# Reshaping a minibinder against a DUF7041 protein, change by change

The target is a DUF7041 domain-containing protein from Entelegynae.

Target sequence: MTQSVEDISFVSRVVVKIPPVWKTNIPPWLKQCETAFSLARITNDETKFSHLIANIDSETLEHVSDIILNLPVTDKYLTLKNRLTSEFQDTETQQIKKTTV

Starting binder: SKEKLLKILRRLKRMMQEFVKRYGKPIKDSRIVRILITVVMRMIDNLEEKLERNPNVDEEEIEEEIEAVITIVIYVIKLFKRKYKKKKKD

Predicted complex (target, then binder):
């Protein structure tokens, strides 16, 4: 079955290589994903989202299943990225977010 | 061309439908597999609509999205095989 699906691929000229999710280290893993998107010249939000889904394990997918089922029309990648980040950070929008100087 | 892209999307959809038919109950028993199949089918439908309804669609973007959808399809099949492959042998 996977071979039949691979037989219809015609755009595999661009390979997006991202590792399976690091459940204990999601922020660095997301940086690797974003580097891979940049190297592959992937800018489309929906396409980035699809690649994330393909590389997240089933346990992690369970934690975000609500947004996957109720996917917004826009900002699909950003929505998933923010959810994954918050699942592993108890600090809200972190010390990074502060009063603008 | 749009016609070629539509044929690919319809072939993917048929393959997913046949996958669901072939494995029926084991697929229904896995919540995450059901969710992924639902998402894939929705992605395919949305891409078909873009190609059919938008004369100015960027075919290169559609091709990139199709490749990403294919990646998800492969992932869901592998995930299902991990969960239920051994069951049918005995």
């Amino acid at each position: 079955m996977t071979q039949s699906v691979e037989d219809i691929s015609f755009v595999s000229r661009v390979v997006v290589k991202i590792p399976p999710v690091w459940k204990t280290n999601i922020p660095p893993w997301l940086k690797q994903c974003e580097t891979a998107f940049s190297l592959a010249r992937i800018t489309n939000d929906e396409t980035k989202f699809s690649h994330l889904i393909a590389n997240i394990d089933s346990e992690t997918l369970e934690h975000v299943s609500d947004i996957i089922l109720n996917l917004p029309v826009t900002d699909k990648y950003l929505t998933l990225k923010n959810r994954l980040t918050s699942e592993f950070q108890d600090t809200e929008t972190q010390q990074i977010k502060k009063t603008t100087v | 061309s749009k016609e070629k892209l539509l044929k690919i999307l319809r072939r993917l959809k048929r393959m997913m439908q046949e996958f669901v038919k072939r494995y029926g109950k084991p697929i229904k028993d896995s919540r995450i597999v059901r969710i992924l199949i639902t998402v894939v089918m929705r992605m395919i439908d949305n891409l078909e609509e873009k190609l059919e309804r938008n004369p100015n669609v960027d075919e290169e973007e559609i091709e990139e999205e199709i490749e990403a959808v294919i990646t998800i399809v492969i992932y869901v099949i592998k995930l299902f095989k991990r969960k239920y492959k051994k069951k049918k042998k005995d």

Every structure and binding effect described here was predicted by computation, and none was measured.

## 1. R31H

We began with R31H, in the binder's second helix, and the mutant ranked about the same as the starting design. The arginine had formed a salt bridge with target E62 and a hydrogen bond with target S65, whereas the shorter histidine only grazed them. Those polar links apparently counted for little, and the starting design remained the running best.

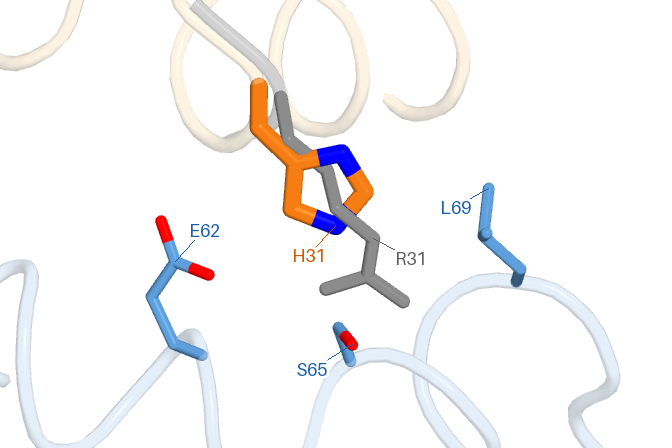
R31H is shown near target E62, S65 and L69, with the old side chain in gray, the new one in orange and target residues in blue. Dashes in these pictures mark polar contacts in a single prediction; the discussion ignores those that don't recur across predictions.

## 2. I72V

With I72V, in the third helix, the modelled interface improved. Valine, one carbon smaller, still rested against target S50 and I53. Nearby, binder A68 gained a contact with target T47, while binder R31 lost its salt bridge. Perhaps the trimmed side chain let the helix settle more comfortably. This mutant became the running best.

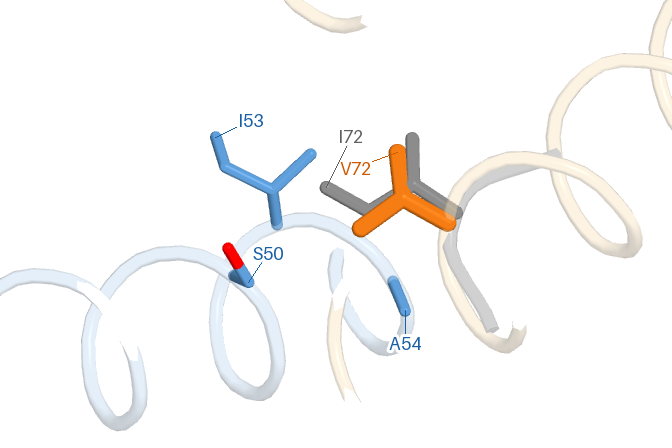
I72V is shown with target S50, I53 and A54.

## 3. V73L

One residue along, V73L was predicted to bind worse, and it was dropped. Both side chains touched target V5, but binder I70 lost contact with target I8. Leucine may have been too bulky here, though the contacts alone did not settle the cause.

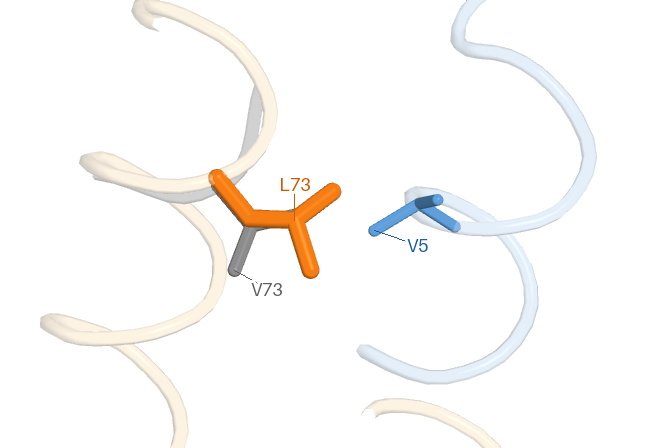
V73L is shown beside target V5.

## 4. E67S/A68G/Y75K

Three changes in the third helix, E67S/A68G/Y75K, gave a mutant that ranked worse than the running best. Serine gave up the hydrogen bond from binder E67 to the backbone of target V11. Glycine, which also tends to destabilize helices, loosened the contact that alanine had made with target T47 and H51. Lysine touched target A54 and bonded to its backbone, but lacked the tyrosine's contact with target L61 and its bond to the target I56 backbone. Any of these could have contributed, and none was kept.

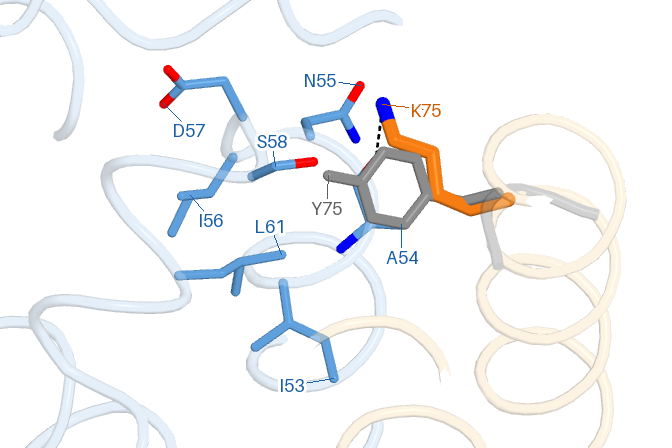
Y75K is shown among target residues including A54, I56, S58 and L61.

## 5. E67D

E67D on its own left predicted affinity essentially unchanged. Aspartate kept the negative charge, but lost the hydrogen bond to the target V11 backbone and merely brushed target V14. That bond therefore seemed dispensable, as did the contact between binder I70 and target I8, which also disappeared. The running best stayed in place.

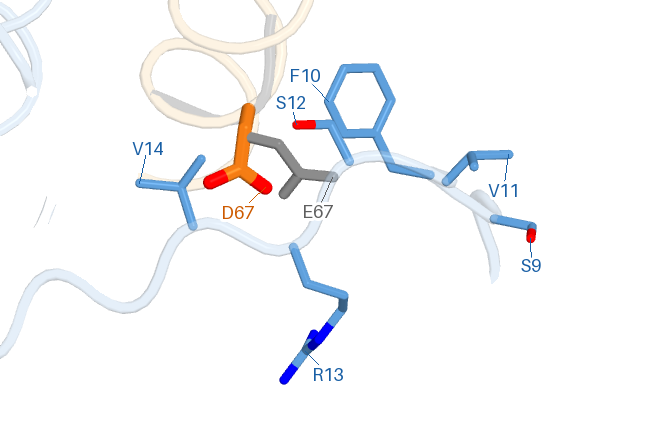
E67D is shown beside the target stretch from S9 to V14.

## 6. E64D

The same shortening a helical turn earlier, E64D, made the modelled interaction stronger. The glutamate had only skimmed target R41, I42 and T47, whereas the aspartate formed a salt bridge with target R13. Binder E60 also came against that arginine, and binder I70 met target F10. Since the charge was unchanged, the gain probably came from where the carboxylate sat. E64D joined I72V in the running best.

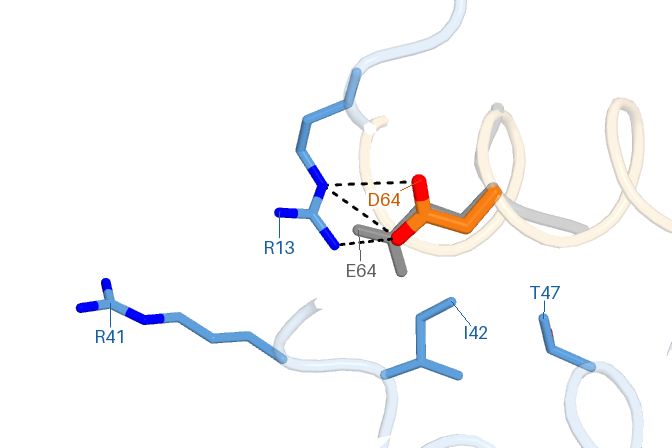
E64D is shown with target R13, R41, I42 and T47.

## 7. N46R

For N46R, in the second helix, the ranking hardly moved. The asparagine had no lasting contact with the target. Arginine reached target E46 and formed a salt bridge, but it also brought its positive charge near target K76, and two binder contacts elsewhere were lost. Gains and costs may have cancelled, and the change was left behind.

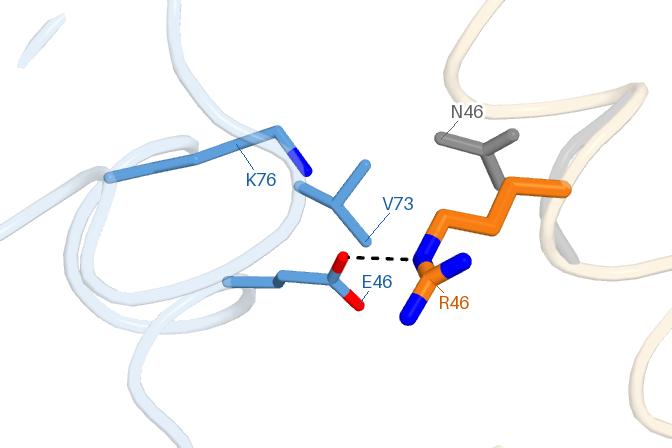
N46R is shown with target E46, V73 and K76.

## 8. Y75N

With Y75N, the modelled interface deteriorated sharply. In the running best, this third-helix tyrosine lay against target A54 and L61 and hydrogen-bonded to the backbone at target I56 and S58. Asparagine managed only a bond to the target A54 backbone, and the bridge from binder D64 to target R13 vanished too. As a lone change, it was good evidence that the site favored tyrosine's broad ring and far-reaching hydroxyl over a small polar group. The tyrosine stayed.

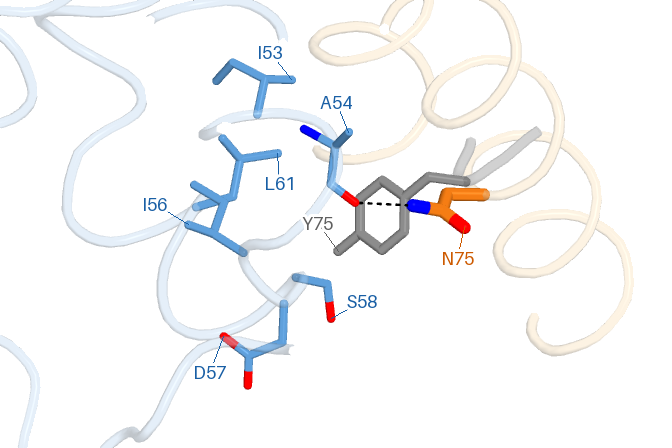
Y75N is shown with target A54, I56, S58 and L61 and their neighbors.

## 9. F19A/E60L/I70V

Predicted affinity was much lower for F19A/E60L/I70V, which was discarded. In the first helix, alanine lost the phenylalanine's contact with target M1. In the third, uncharged leucine could not replace the salt bridge from binder E60 to target R13, and valine no longer reached target F10. Each change removed an interaction, so we could not pin the decline on any one.

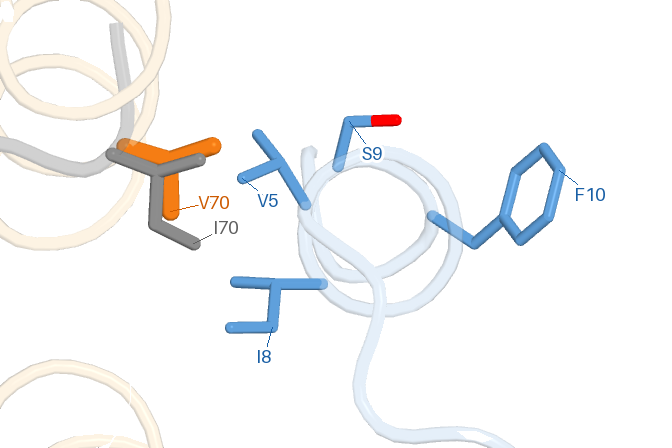
I70V is shown with target V5, I8, S9 and F10.

## 10. R31N

R31N ranked about level with the running best and was not adopted. The arginine had been hydrogen-bonded to target S65, while asparagine found no steady partner. Together with the histidine result, this suggested that binder position 31 could give up its polar contacts at little cost.

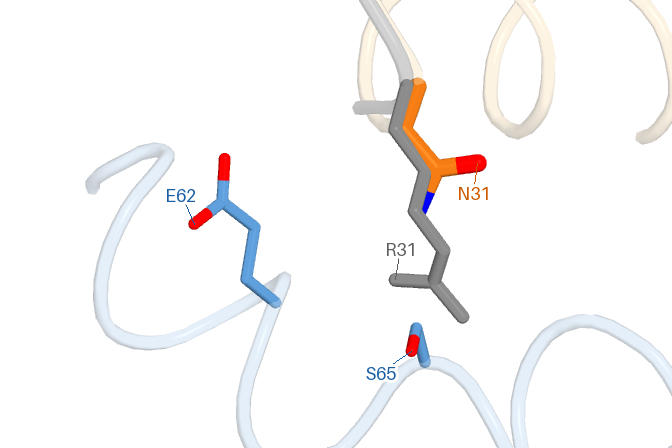
R31N is shown near target E62 and S65.

## 11. R31E/I35K/Y75Q

The mutant R31E/I35K/Y75Q ranked far worse and was set aside. It could not be placed reliably on the target, so its contacts were unknown. Glutamate reversed a charge near target E62, lysine replaced an isoleucine that had leaned on target L69, and glutamine removed the ring beside target A54 and L61. Losing the tyrosine was a plausible cause, given Y75N, but the other changes may have added to it.

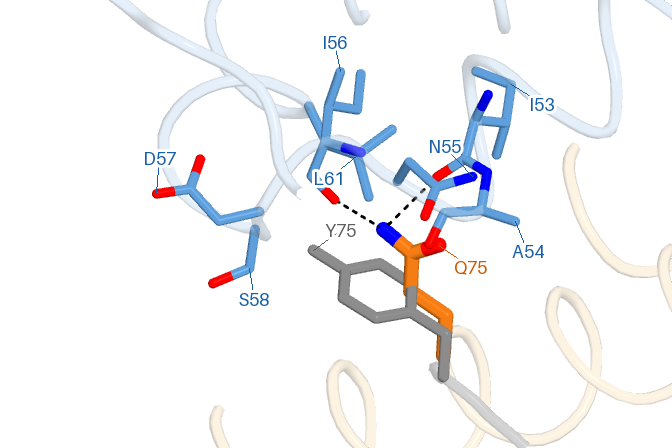
Y75Q is shown with target residues including A54, I56, S58 and L61.

## 12. K50R/E61R/I66R

K50R/E61R/I66R was predicted to bind much worse than the running best. Originally, binder K50 had paired with target E46, binder E61 had touched target N44, and binder I66 had sat against target F10. The mutant yielded no trustworthy arrangement to compare. Extra positive charge near target R13, or a charged group on the F10 ring, might have been unwelcome. None of the arginines was retained.

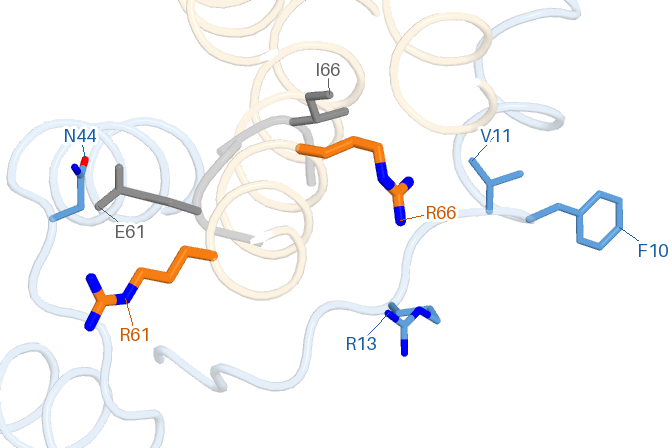
I66R and E61R are shown with target F10, V11, R13 and N44.

## 13. E63R/E65K/I70V

The modelled interaction became far weaker with E63R/E65K/I70V, all in the third helix. Binder residues 63 and 70 had both touched target F10; now the arginine just grazed target V11, and the valine lay against target S9. Lysine removed a like-charge pairing between binder E65 and target E46, yet made no salt bridge in return. Loosening the hold on F10 offered one explanation, although no change was isolated. The running best stood.

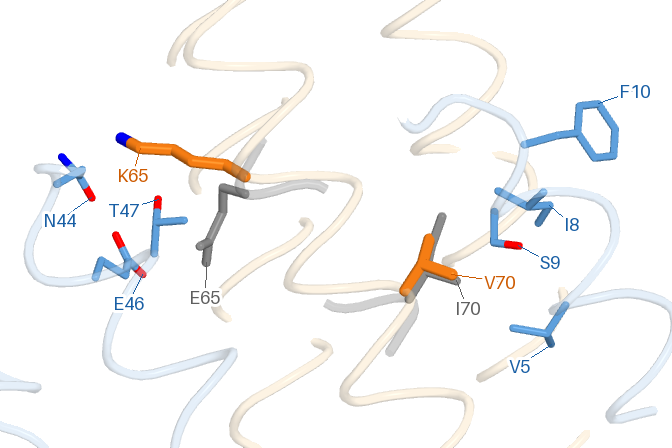
E65K and I70V are shown with target residues including S9, F10, N44, E46 and T47.

## 14. I32Y

A single change in the second helix, I32Y, lowered predicted affinity greatly and was not kept. Isoleucine had fitted against target S58, L61 and E62. Tyrosine touched target D57, S58 and L61 and bonded to the target I56 backbone, which binder Y75 also used. Meanwhile, binder L36 and Y75 both lost target L61, and Y75 lost its bond to the target S58 backbone. The new ring seems to have crowded an occupied site.

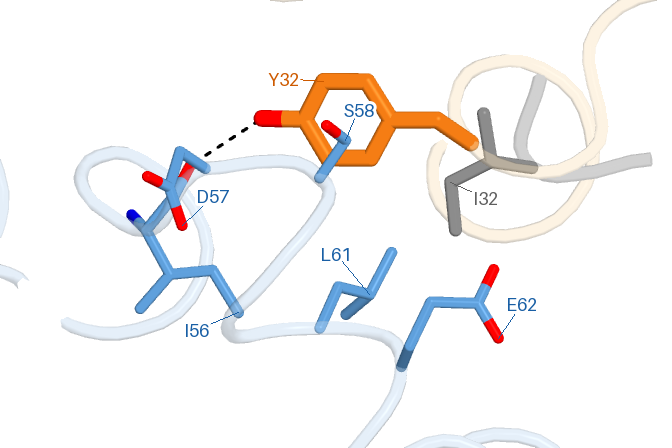
I32Y is shown with target I56, D57, S58, L61 and E62.

## 15. R42M/E65K/Y75E

R42M/E65K/Y75E ranked far below the running best, which stayed as it was. No dependable complex emerged, so we could reason only from the old contacts. Methionine could not supply the hydrogen bond from binder R42 to the target L69 backbone. Lysine reversed the charge near target E46, and glutamate replaced the ring that had covered target A54 and L61. The result fitted a preference for binder Y75 without separating the three changes.

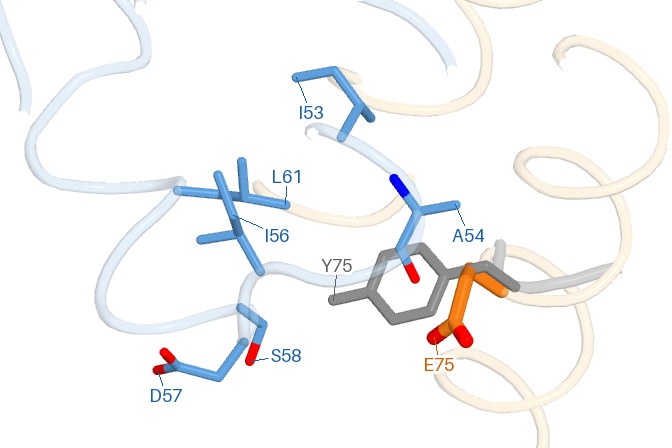
Y75E, laid onto the earlier design's pose, is shown with target residues including A54, I56, S58 and L61.

## 16. K86E

Near the end of the third helix, K86E made no appreciable difference to predicted affinity. Neither lysine nor glutamate kept up any contact with the target, which probably explains why reversing the charge mattered so little. The change was not carried forward.

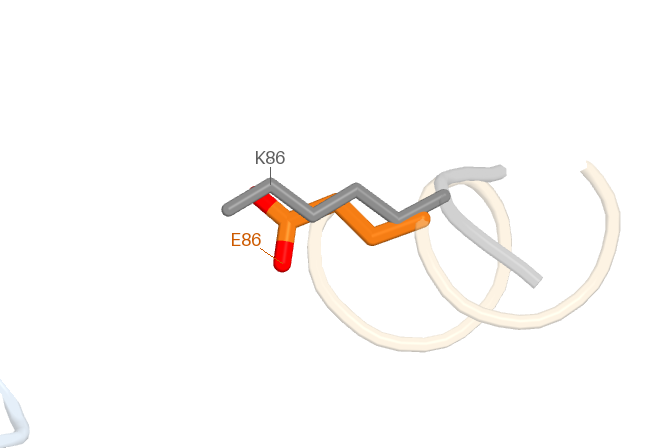
K86E is shown with no target residue close enough to be drawn.

## 17. V39Y/E65N/I74R

With V39Y/E65N/I74R, predicted affinity was higher, and the mutant became the running best. In the second helix, valine had touched only target I68; tyrosine spread across target F49, I53, I68 and L71 and hydrogen-bonded to target S50. In the third, asparagine turned a like-charge encounter with target E46 into a hydrogen bond. Arginine kept the isoleucine's contact with target V5, though not with target E6. Several contacts lapsed elsewhere, including binder L36 with target L61. Fuller hydrophobic coverage and relief of repulsion were both plausible benefits, but neither was tested alone.

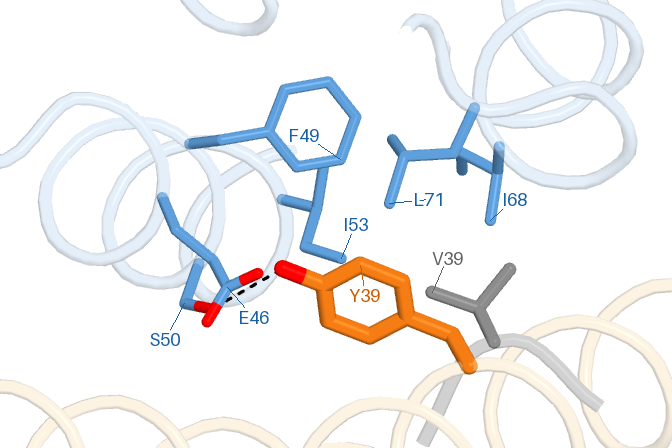
V39Y is shown with target E46, F49, S50, I53, I68 and L71.

## The final design

The best design overall carried V39Y/E64D/E65N/I72V/I74R. It ranked far better than the starting binder, and its interface was predicted with confidence.

Final sequence: SKEKLLKILRRLKRMMQEFVKRYGKPIKDSRIVRILITYVMRMIDNLEEKLERNPNVDEEEIEDNIEAVITVVRYVIKLFKRKYKKKKKD

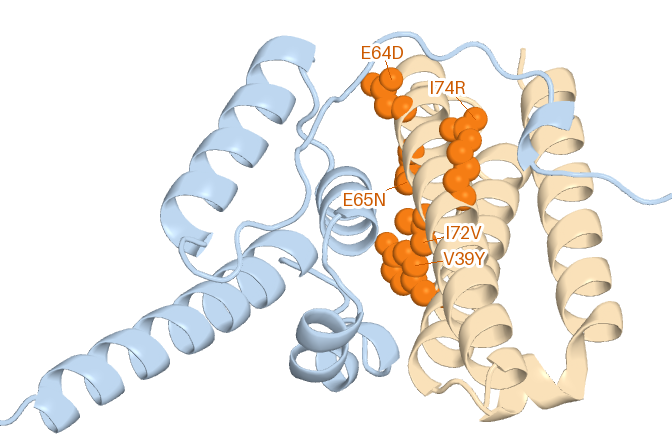
The whole final complex is shown with the target in pale blue, the binder in pale orange and the changed side chains as orange spheres.

## What this target wants from a binder

The predictions favored well-fitted hydrophobic side chains against the target's helices. Binder position 75 preferred tyrosine, lying on target A54 and bonding to the target I56 backbone; every mutant that replaced it ranked worse. Size mattered nearby, with valine favored over isoleucine at binder 72, valine over leucine at 73, and isoleucine over tyrosine at 32. Tyrosine at binder 39 covered the target patch of F49, I53, I68 and L71, although its benefit was seen only in combination.

Along the target's N-terminal stretch, the best model placed binder I8, L12, M15, I66 and I70 against the nonpolar V5, I8 and F10 of the target. Target R13 was met by acids at binder 60 and 64, with aspartate preferred at 64. Opposite target E46, a neutral hydrogen-bonding asparagine at binder 65 belonged to the favored combination.

The predictions argued against replacing binder Y75 or crowding it, and against combinations that stripped contacts from target F10 or added positive charge around target R13. Binder positions 31, 46, 67 and 86 tolerated the single changes tried, and an extra salt bridge did not by itself guarantee higher predicted affinity.